# A helical minibinder against a bacterial Pleckstrin homology domain

The surface covered by the binder ran from a short target helix bearing leucines, a valine and a lysine into a loop carrying a phenylalanine. Beside this largely nonpolar patch lay a leucine and a glutamate on a strand, and an arginine on another loop. The target was a Pleckstrin homology domain-containing protein from a Vulcanimicrobiota bacterium.

Target sequence: MADIVIKDDQLDVKISLVDKLLGFHGSFHIPLAHVTNAFVSSFEDLELQYKLEGENFGFYKSVGVFANPEGLIFVDASGAGDVLVIETRGERFPRIAVQLPSDQDVNAVAHAITQRIPDSGPVE

Starting binder sequence: LARAFRGLLRLFADLRREARRELRRFPRSADLRRAFHLASDGYDVVAEIFEEYLEDPGADRELMEFAARKLLFAYRRILRRFRRARRAAQ

The two are predicted to dock like this:
């Protein structure tokens, strides 16, 4: 699981100590100008294909760097359920998919992030 | 335990710097690029865990000792990957 902190010009995705070891990646500090979208999806809809870094414990936990034809995705999820997907431009990971602690409303967090994006839709 | 984390920071920083240097020489090497990213990721993980250790050195000592050992083992594997990538690029 990961904690989301929305700052003035930065989105922080805080990775726990254990998940840093399992996924071999630190926390994210992403300029809000580089965030292009945020939405709620499900673990099943991620359709993860290739694991490049970190550990996978079957359906219990997926933490690390994955790839598919559309690019890299960082995942920190355990079990079925809602996943926050953060899409980016100009970052190593076009997508970051994390489950939030149960005391956070994932829909409210996705909404809060999208309100910080200067254009609520992607620019084509 | 502090010395172990400081040593790991130095090891990953040195590896990251050397991998970046070799990647500049061989910018199309996917293996060198991956070694550079692994060294960079390792540095960040060590730095963040060390910062957490310094805020409360007595908390979760067994977990912190395990983390230091696992990160050293990871460093050794990344170093071997880097050396293979460097040889293959030449």
């Amino acid at each position: 699981m990961a904690d989301i902190v929305i700052k003035d010009d930065q989105l922080d995705v805080k990775i726990s100590l254990v998940d840093k070891l399992l996924g071999f990646h630190g926390s994210f500090h992403i300029p809000l100008a580089h965030v292009t979208n945020a939405f709620v999806s499900s673990f099943e809809d991620l359709e993860l294909q290739y694991k490049l870094e970190g550990e996978n414990f079957g359906f219990y936990k997926s933490v690390g760097v994955f790839a598919n034809p559309e690019g890299l995705i960082f995942v920190d999820a355990s079990g079925a359920g809602d996943v926050l997907v953060i899409e980016t431009r100009g970052e190593r990971f076009p997508r970051i998919a994390v489950q939030l602690p149960s005391d956070q409303d994932v829909n409210a967090v996705a909404h809060a992030i999208t309100q910080r994006i200067p254009d609520s839709g992607p620019v084509e | 335990l502090a010395r172990a984390f400081r040593g790991l920071l130095r090891l990953f920083a040195d590896l990251r710097r050397e991998a970046r240097r070799e990647l500049r020489r061989f910018p199309r090497s996917a293996d060198l690029r991956r070694a550079f990213h692994l060294a960079s990721d390792g540095y960040d993980v060590v730095a963040e865990i060390f910062e957490e250790y310094l805020e409360d050195p007595g908390a979760d000592r067994e977990l912190m000792e395990f983390a230091a050992r696992k990160l050293l083992f990871a460093y050794r594997r990344i170093l071997r990957r880097f050396r293979r990538a460097r040889r293959a690029a030449q």

The 90-residue binder met this surface mainly with its second and third helices. Binder F12, L38, D41, V45, A74 and I78 surrounded target F24, while binder I49, L63, M64, A67 and L71 covered target L17 and L21. Salt bridges joined binder D41 to target R92 and binder E48 to target K20.

All structures described here were computed, and every statement about binding was inferred from them without measurement. Each variant was compared with its parent sequence, the best design up to that point. Substitutions always refer to the binder.

1. The variant R33E, I49S, I78V was predicted to bind more tightly than the starting design. On helix 2, I49 had rested against target L17 and L21, whereas the small, polar serine only grazed target L17 and K20. On helix 3, V78 kept the contact with target F24, and position 33 made no lasting contact in either form. Binder R77 gained a salt bridge to target E53, while binder E48 lost a hydrogen bond to target S27 but kept the one to its backbone. No single substitution could be credited, and all three entered the parent sequence.

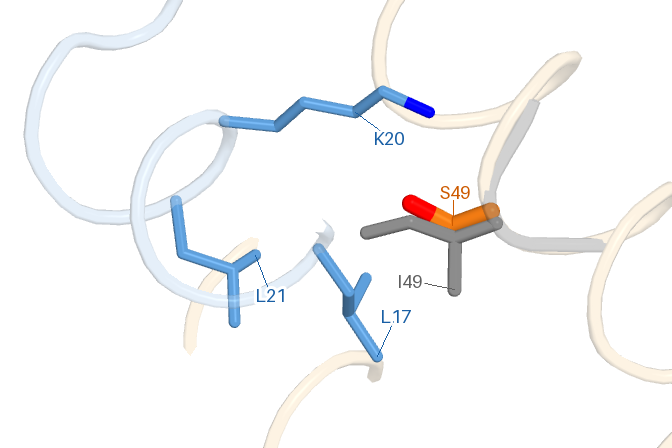
I49S beside target L17, K20 and L21, with the old side chain in gray, the new one in orange and target residues in blue. The close-ups each come from a single predicted structure, whose polar contacts are dashed; a bond that most other predictions lack is treated as absent in the text.

2. With E48D, A74V and R77E, predicted binding was far weaker, and the parent sequence was kept. No reliable complex emerged, so only the old contacts offered clues. Aspartate shortened the side chain that had reached target K20 and the S27 backbone, valine added bulk against target F24, and R77E put an acid where arginine had paired with target E53. Any of these could have contributed.

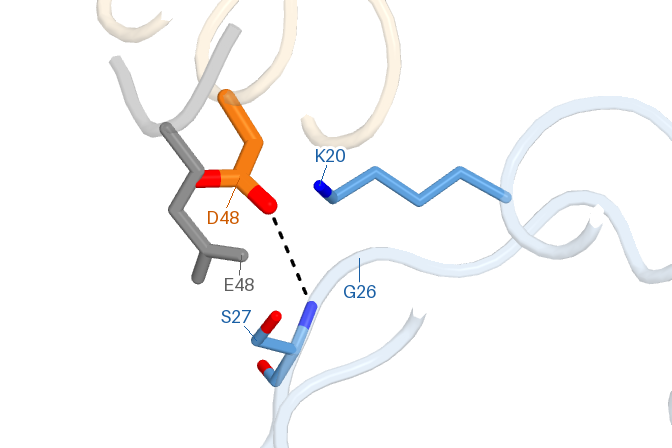
E48D with target K20, G26 and S27.

3. A variant combining E52K, L63Y and V78Y was predicted to bind far more weakly and could not be placed on the target with confidence. Binder E52 had formed a salt bridge with target K20, which a lysine might instead repel. The tyrosines replaced smaller aliphatic side chains lying against target L17 and F24, and may have crowded those sites.

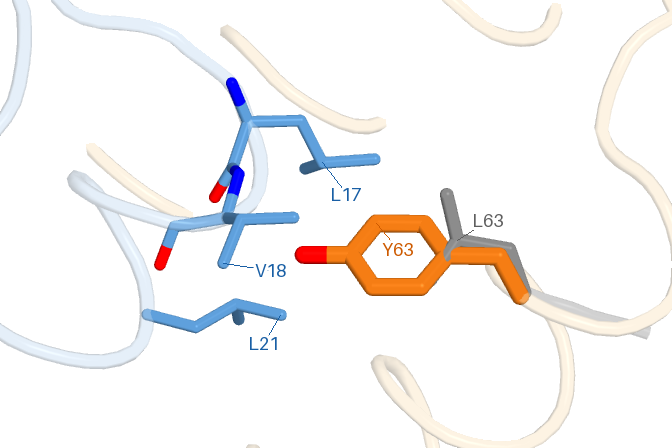
L63Y near target L17, V18 and L21, with the variant superimposed on the parent's pose.

4. E48L, L71I and R77E together made predicted binding much weaker, leaving the binding geometry uncertain. Leucine at position 48 could supply neither the charge for target K20 nor a side-chain hydrogen bond to the target S27 backbone. The other substitutions reshaped a contact with target L21 and reversed the charge facing target E53, so the loss had several plausible sources.

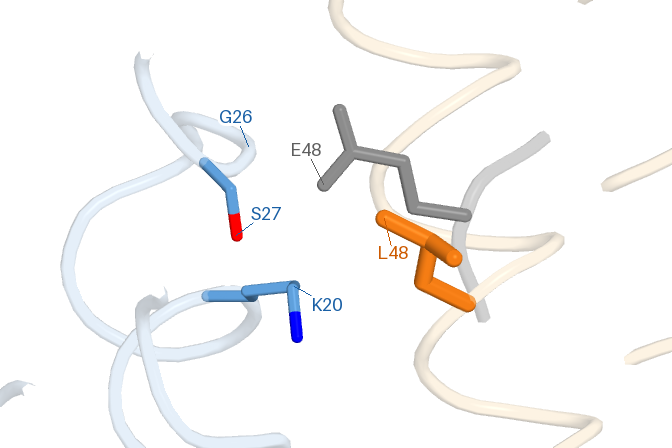
E48L alongside target K20, G26 and S27.

5. R34F alone left predicted binding about the same and was not adopted. On helix 2, the arginine had lain against target L52, hydrogen-bonded to its backbone and paired with target E53. Phenylalanine retained only the packing against target L52. Nonpolar contact may have compensated for the polar interactions, or those interactions may have been worth little in competition with water.

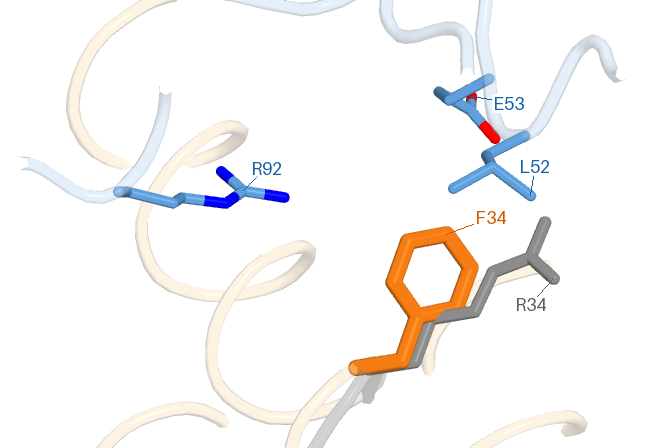
R34F with target L52, E53 and R92.

6. The single substitution L71I gave a variant predicted to bind far more weakly. Leucine on helix 3 had touched target L21, and with its isomer no dependable complex was obtained. Isoleucine is similarly hydrophobic but branches closer to the backbone, which suggested that shape or helix preference mattered here. This change could have sufficed to explain variant 4, although it did not clear the other substitutions made there.

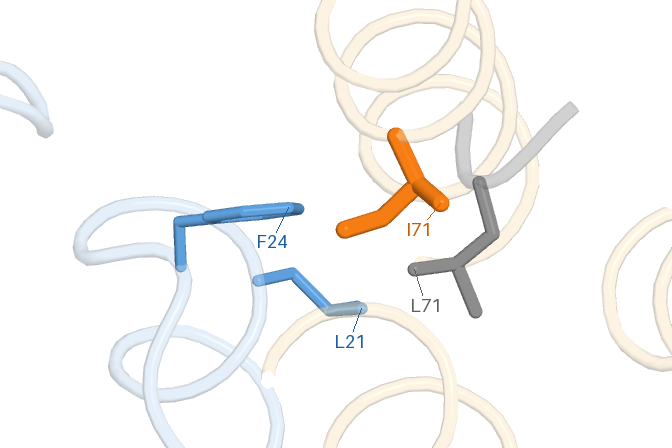
L71I near target L21 and F24.

7. Predicted binding fell sharply with H37L, E52R and L71D, and the binder had no well-defined position. In the parent sequence, H37 had leaned on target R92 and E52 had attracted target K20, a pairing unavailable to arginine. Aspartate at position 71 put a charge where leucine had met target L21. That was probably costly, but its effect was not isolated.

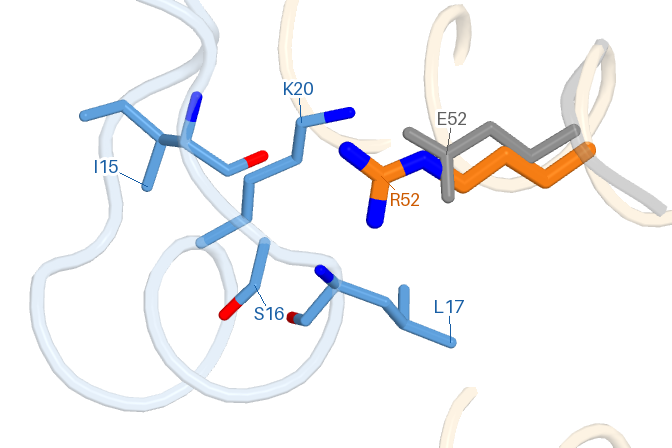
E52R near target I15, S16, L17 and K20, with the variant overlaid on the parent's pose.

8. The S49L, E52I, R77Y variant was predicted to bind much more weakly and yielded no trustworthy arrangement. Leucine restored nonpolar bulk near target L17, while the other substitutions removed the charges that had paired with target K20 and E53. The added hydrophobic surface apparently did not make up for the changes in charge and shape.

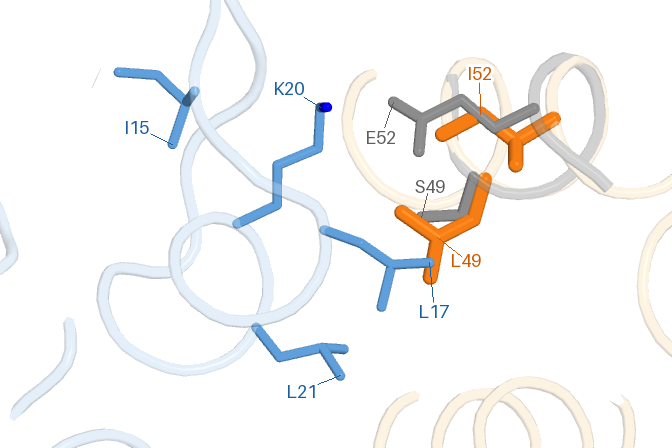
S49L and E52I with target I15, L17, K20 and L21.

9. When E48R, A67L and L71I were combined, modelled binding was far weaker and the new contacts could not be assigned. Arginine put a positive charge where glutamate had paired with target K20, and leucine enlarged a small side chain facing target L21. Because L71I was damaging by itself, little could be concluded about either companion.

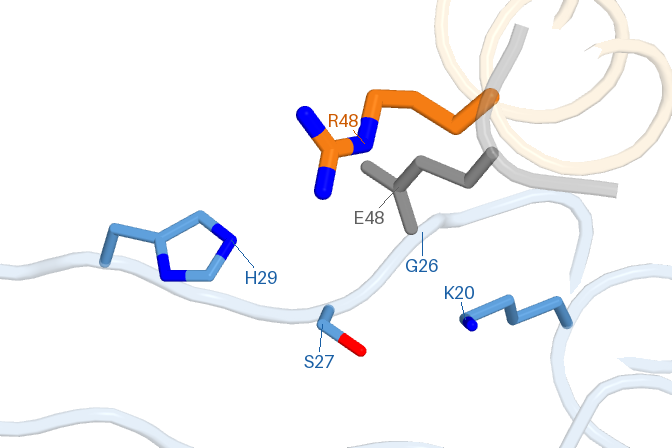
E48R beside target K20, G26, S27 and H29.

10. E48D, E52D and L71I produced a variant predicted to bind far more weakly. Here the contacts could be read: D48 still touched target K20 and bonded to the S27 backbone, but lacked the salt bridge. D52 kept its bridge to target K20, and I71 still met target L21. Elsewhere, binder V45 lost target K20 and binder R77 lost its pairing with target E53. Preserving charge and hydrophobicity was evidently insufficient, though L71I may have accounted for much of the loss.

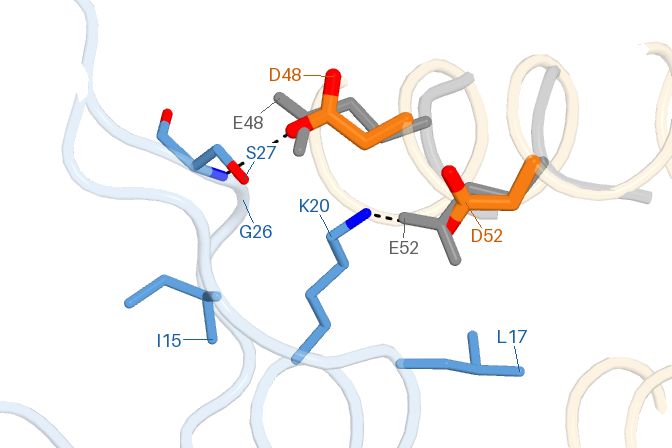
E48D and E52D with target I15, L17, K20, G26 and S27.

11. Carrying L38I, E52Q and R81K, the binder was predicted to bind more weakly. I38 stayed against target E53 but no longer reached target F24, Q52 exchanged the salt bridge to target K20 for contact with target L17, and K81 lost a marginal contact with target E53. The binder shifted, gaining contacts with target V18 and L21, while its F12 and D41 left target F24 and its R34 lost the hydrogen bond to target L52. Poorer enclosure of the target phenylalanine was a plausible cause.

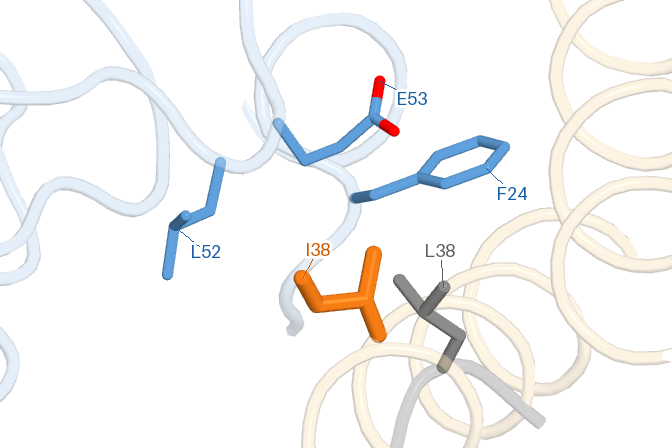
L38I among target F24, L52 and E53.

12. V78T on its own weakened predicted binding, so the parent sequence again stood. Valine had sat against target F24, whereas threonine only brushed it, and a new contact between binder L63 and target V18 did not compensate. The two side chains are similar in shape, so replacing a methyl group with a hydroxyl probably made a poorer neighbour for the aromatic ring.

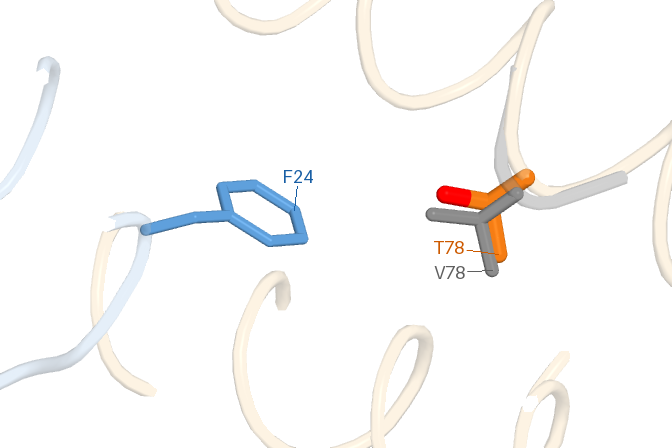
V78T next to target F24.

13. The variant with R34F, E65L and A68V was predicted to bind more tightly and became the parent sequence. F34 again lay against target L52 without the arginine's polar interactions, and positions 65 and 68 on helix 3 had no persistent target contact before or after. Binder F66 gained contact with target L21, while binder E52 gave up its bridge to target K20 and settled against target L17. Since R34F alone had been neutral, the helix 3 substitutions were implicated, alone or together with it. They may have adjusted the packing of the binder itself.

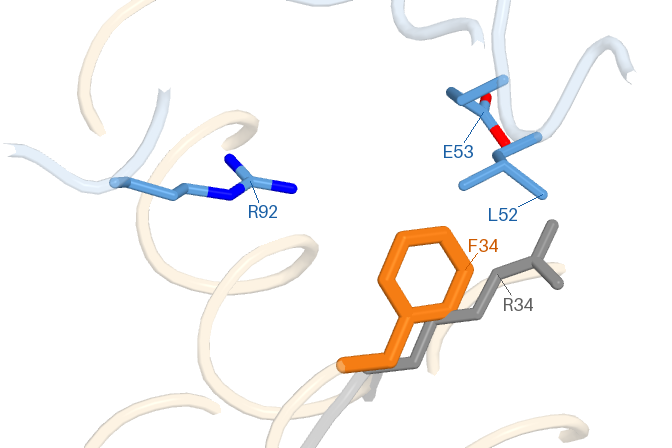
R34F facing target L52, E53 and R92.

14. A67I, A74D and R77N led to far weaker predicted binding and were not kept. I67 reached target L17 as well as L21, but binder L63 and M64 lost target L17, and binder F66 lost target L21. The larger side chain may have propped its neighbours away from the target helix. D74 remained against target F24, while N77 lost the salt bridge to target E53. The return of the bridge between binder E52 and target K20 did not offset these changes.

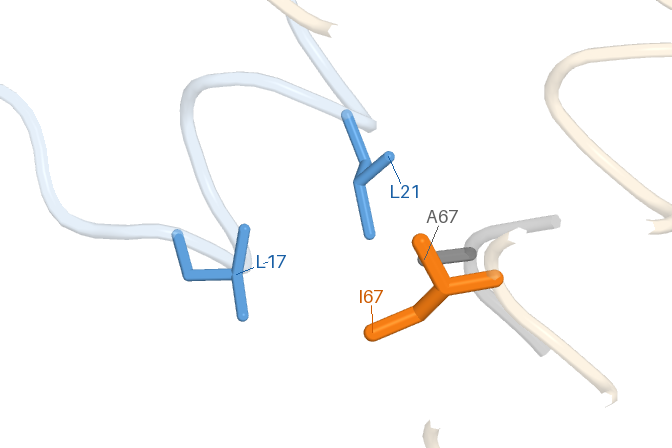
A67I with target L17 and L21.

15. With F12I, L38Q and A67R, the binder was predicted to bind much more weakly, and no credible complex was found. F12, on helix 1, and L38 had both bordered target F24, and their replacements were respectively smaller and more polar. Arginine introduced a long, charged side chain where alanine had fitted against target L21. Both nonpolar sites may therefore have been disturbed.

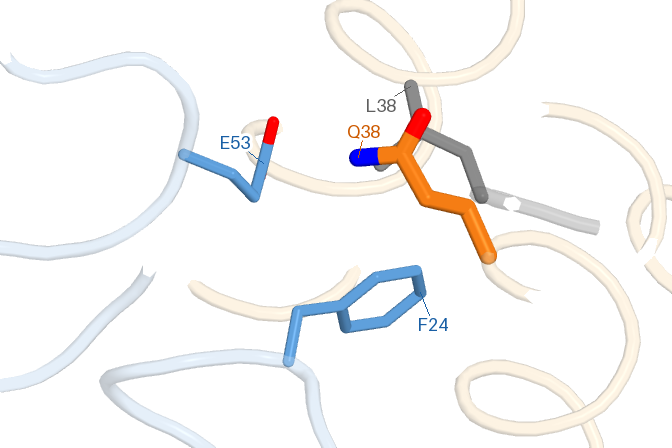
L38Q near target F24 and E53.

16. A74D alone was predicted to tighten binding and was carried forward. Aspartate touched target F24 as alanine had, and binder K70 gained a hydrogen bond to the backbone of target L21. An acid is an unusual neighbour for a phenyl ring, but it may have oriented K70, one helical turn away. The result suggested that the loss in variant 14 arose from A67I, R77N or the combination of substitutions.

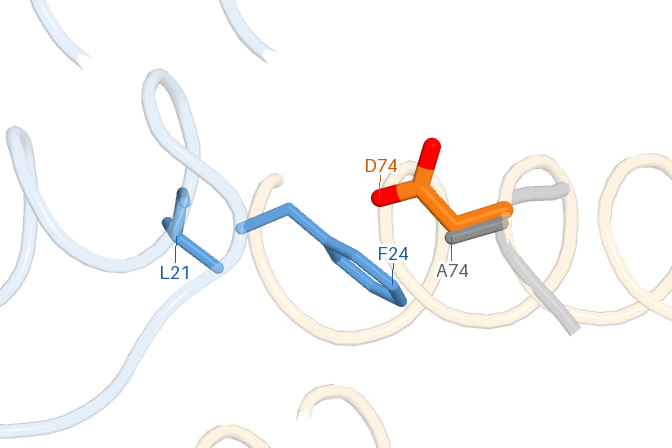
A74D beside target L21 and F24.

The best design overall was variant 16, which carried R33E, R34F, I49S, E65L, A68V, A74D and I78V. It was predicted to bind far more tightly than the starting design, and its interface was modelled with confidence.

Final binder sequence: LARAFRGLLRLFADLRREARRELRRFPRSADLEFAFHLASDGYDVVAESFEEYLEDPGADRELMLFAVRKLLFDYRRVLRRFRRARRAAQ

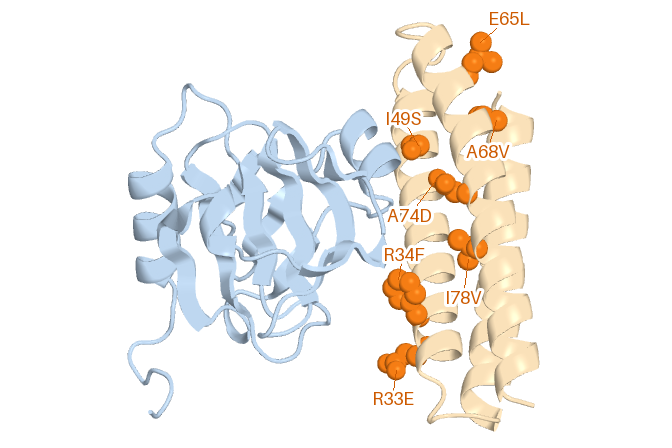
The final complex, with the target in pale blue, the binder in pale orange and the side chains that differ from the start as orange spheres.

The predictions favored a binder that enclosed target F24 with nonpolar side chains at positions 12, 38, 45 and 78, and covered target L17 and L21 with L63, M64, F66, a small A67 and L71. Single substitutions gave the clearest evidence: leucine was preferred to isoleucine at 71, valine to threonine at 78, and aspartate to alanine at 74. Around this core, the favored designs paired binder D41 with target R92, binder E48 with target K20 and the S27 backbone, and binder R77 with target E53, although none of these pairs was tested alone. Binder position 34 accepted arginine or phenylalanine, position 49 accepted serine, and the salt bridge from position 52 appeared dispensable. On the less direct evidence of combined substitutions, the changes to avoid were added bulk at 67, loss of the leucine at 38, and removal or reversal of the charges at 48 and 77.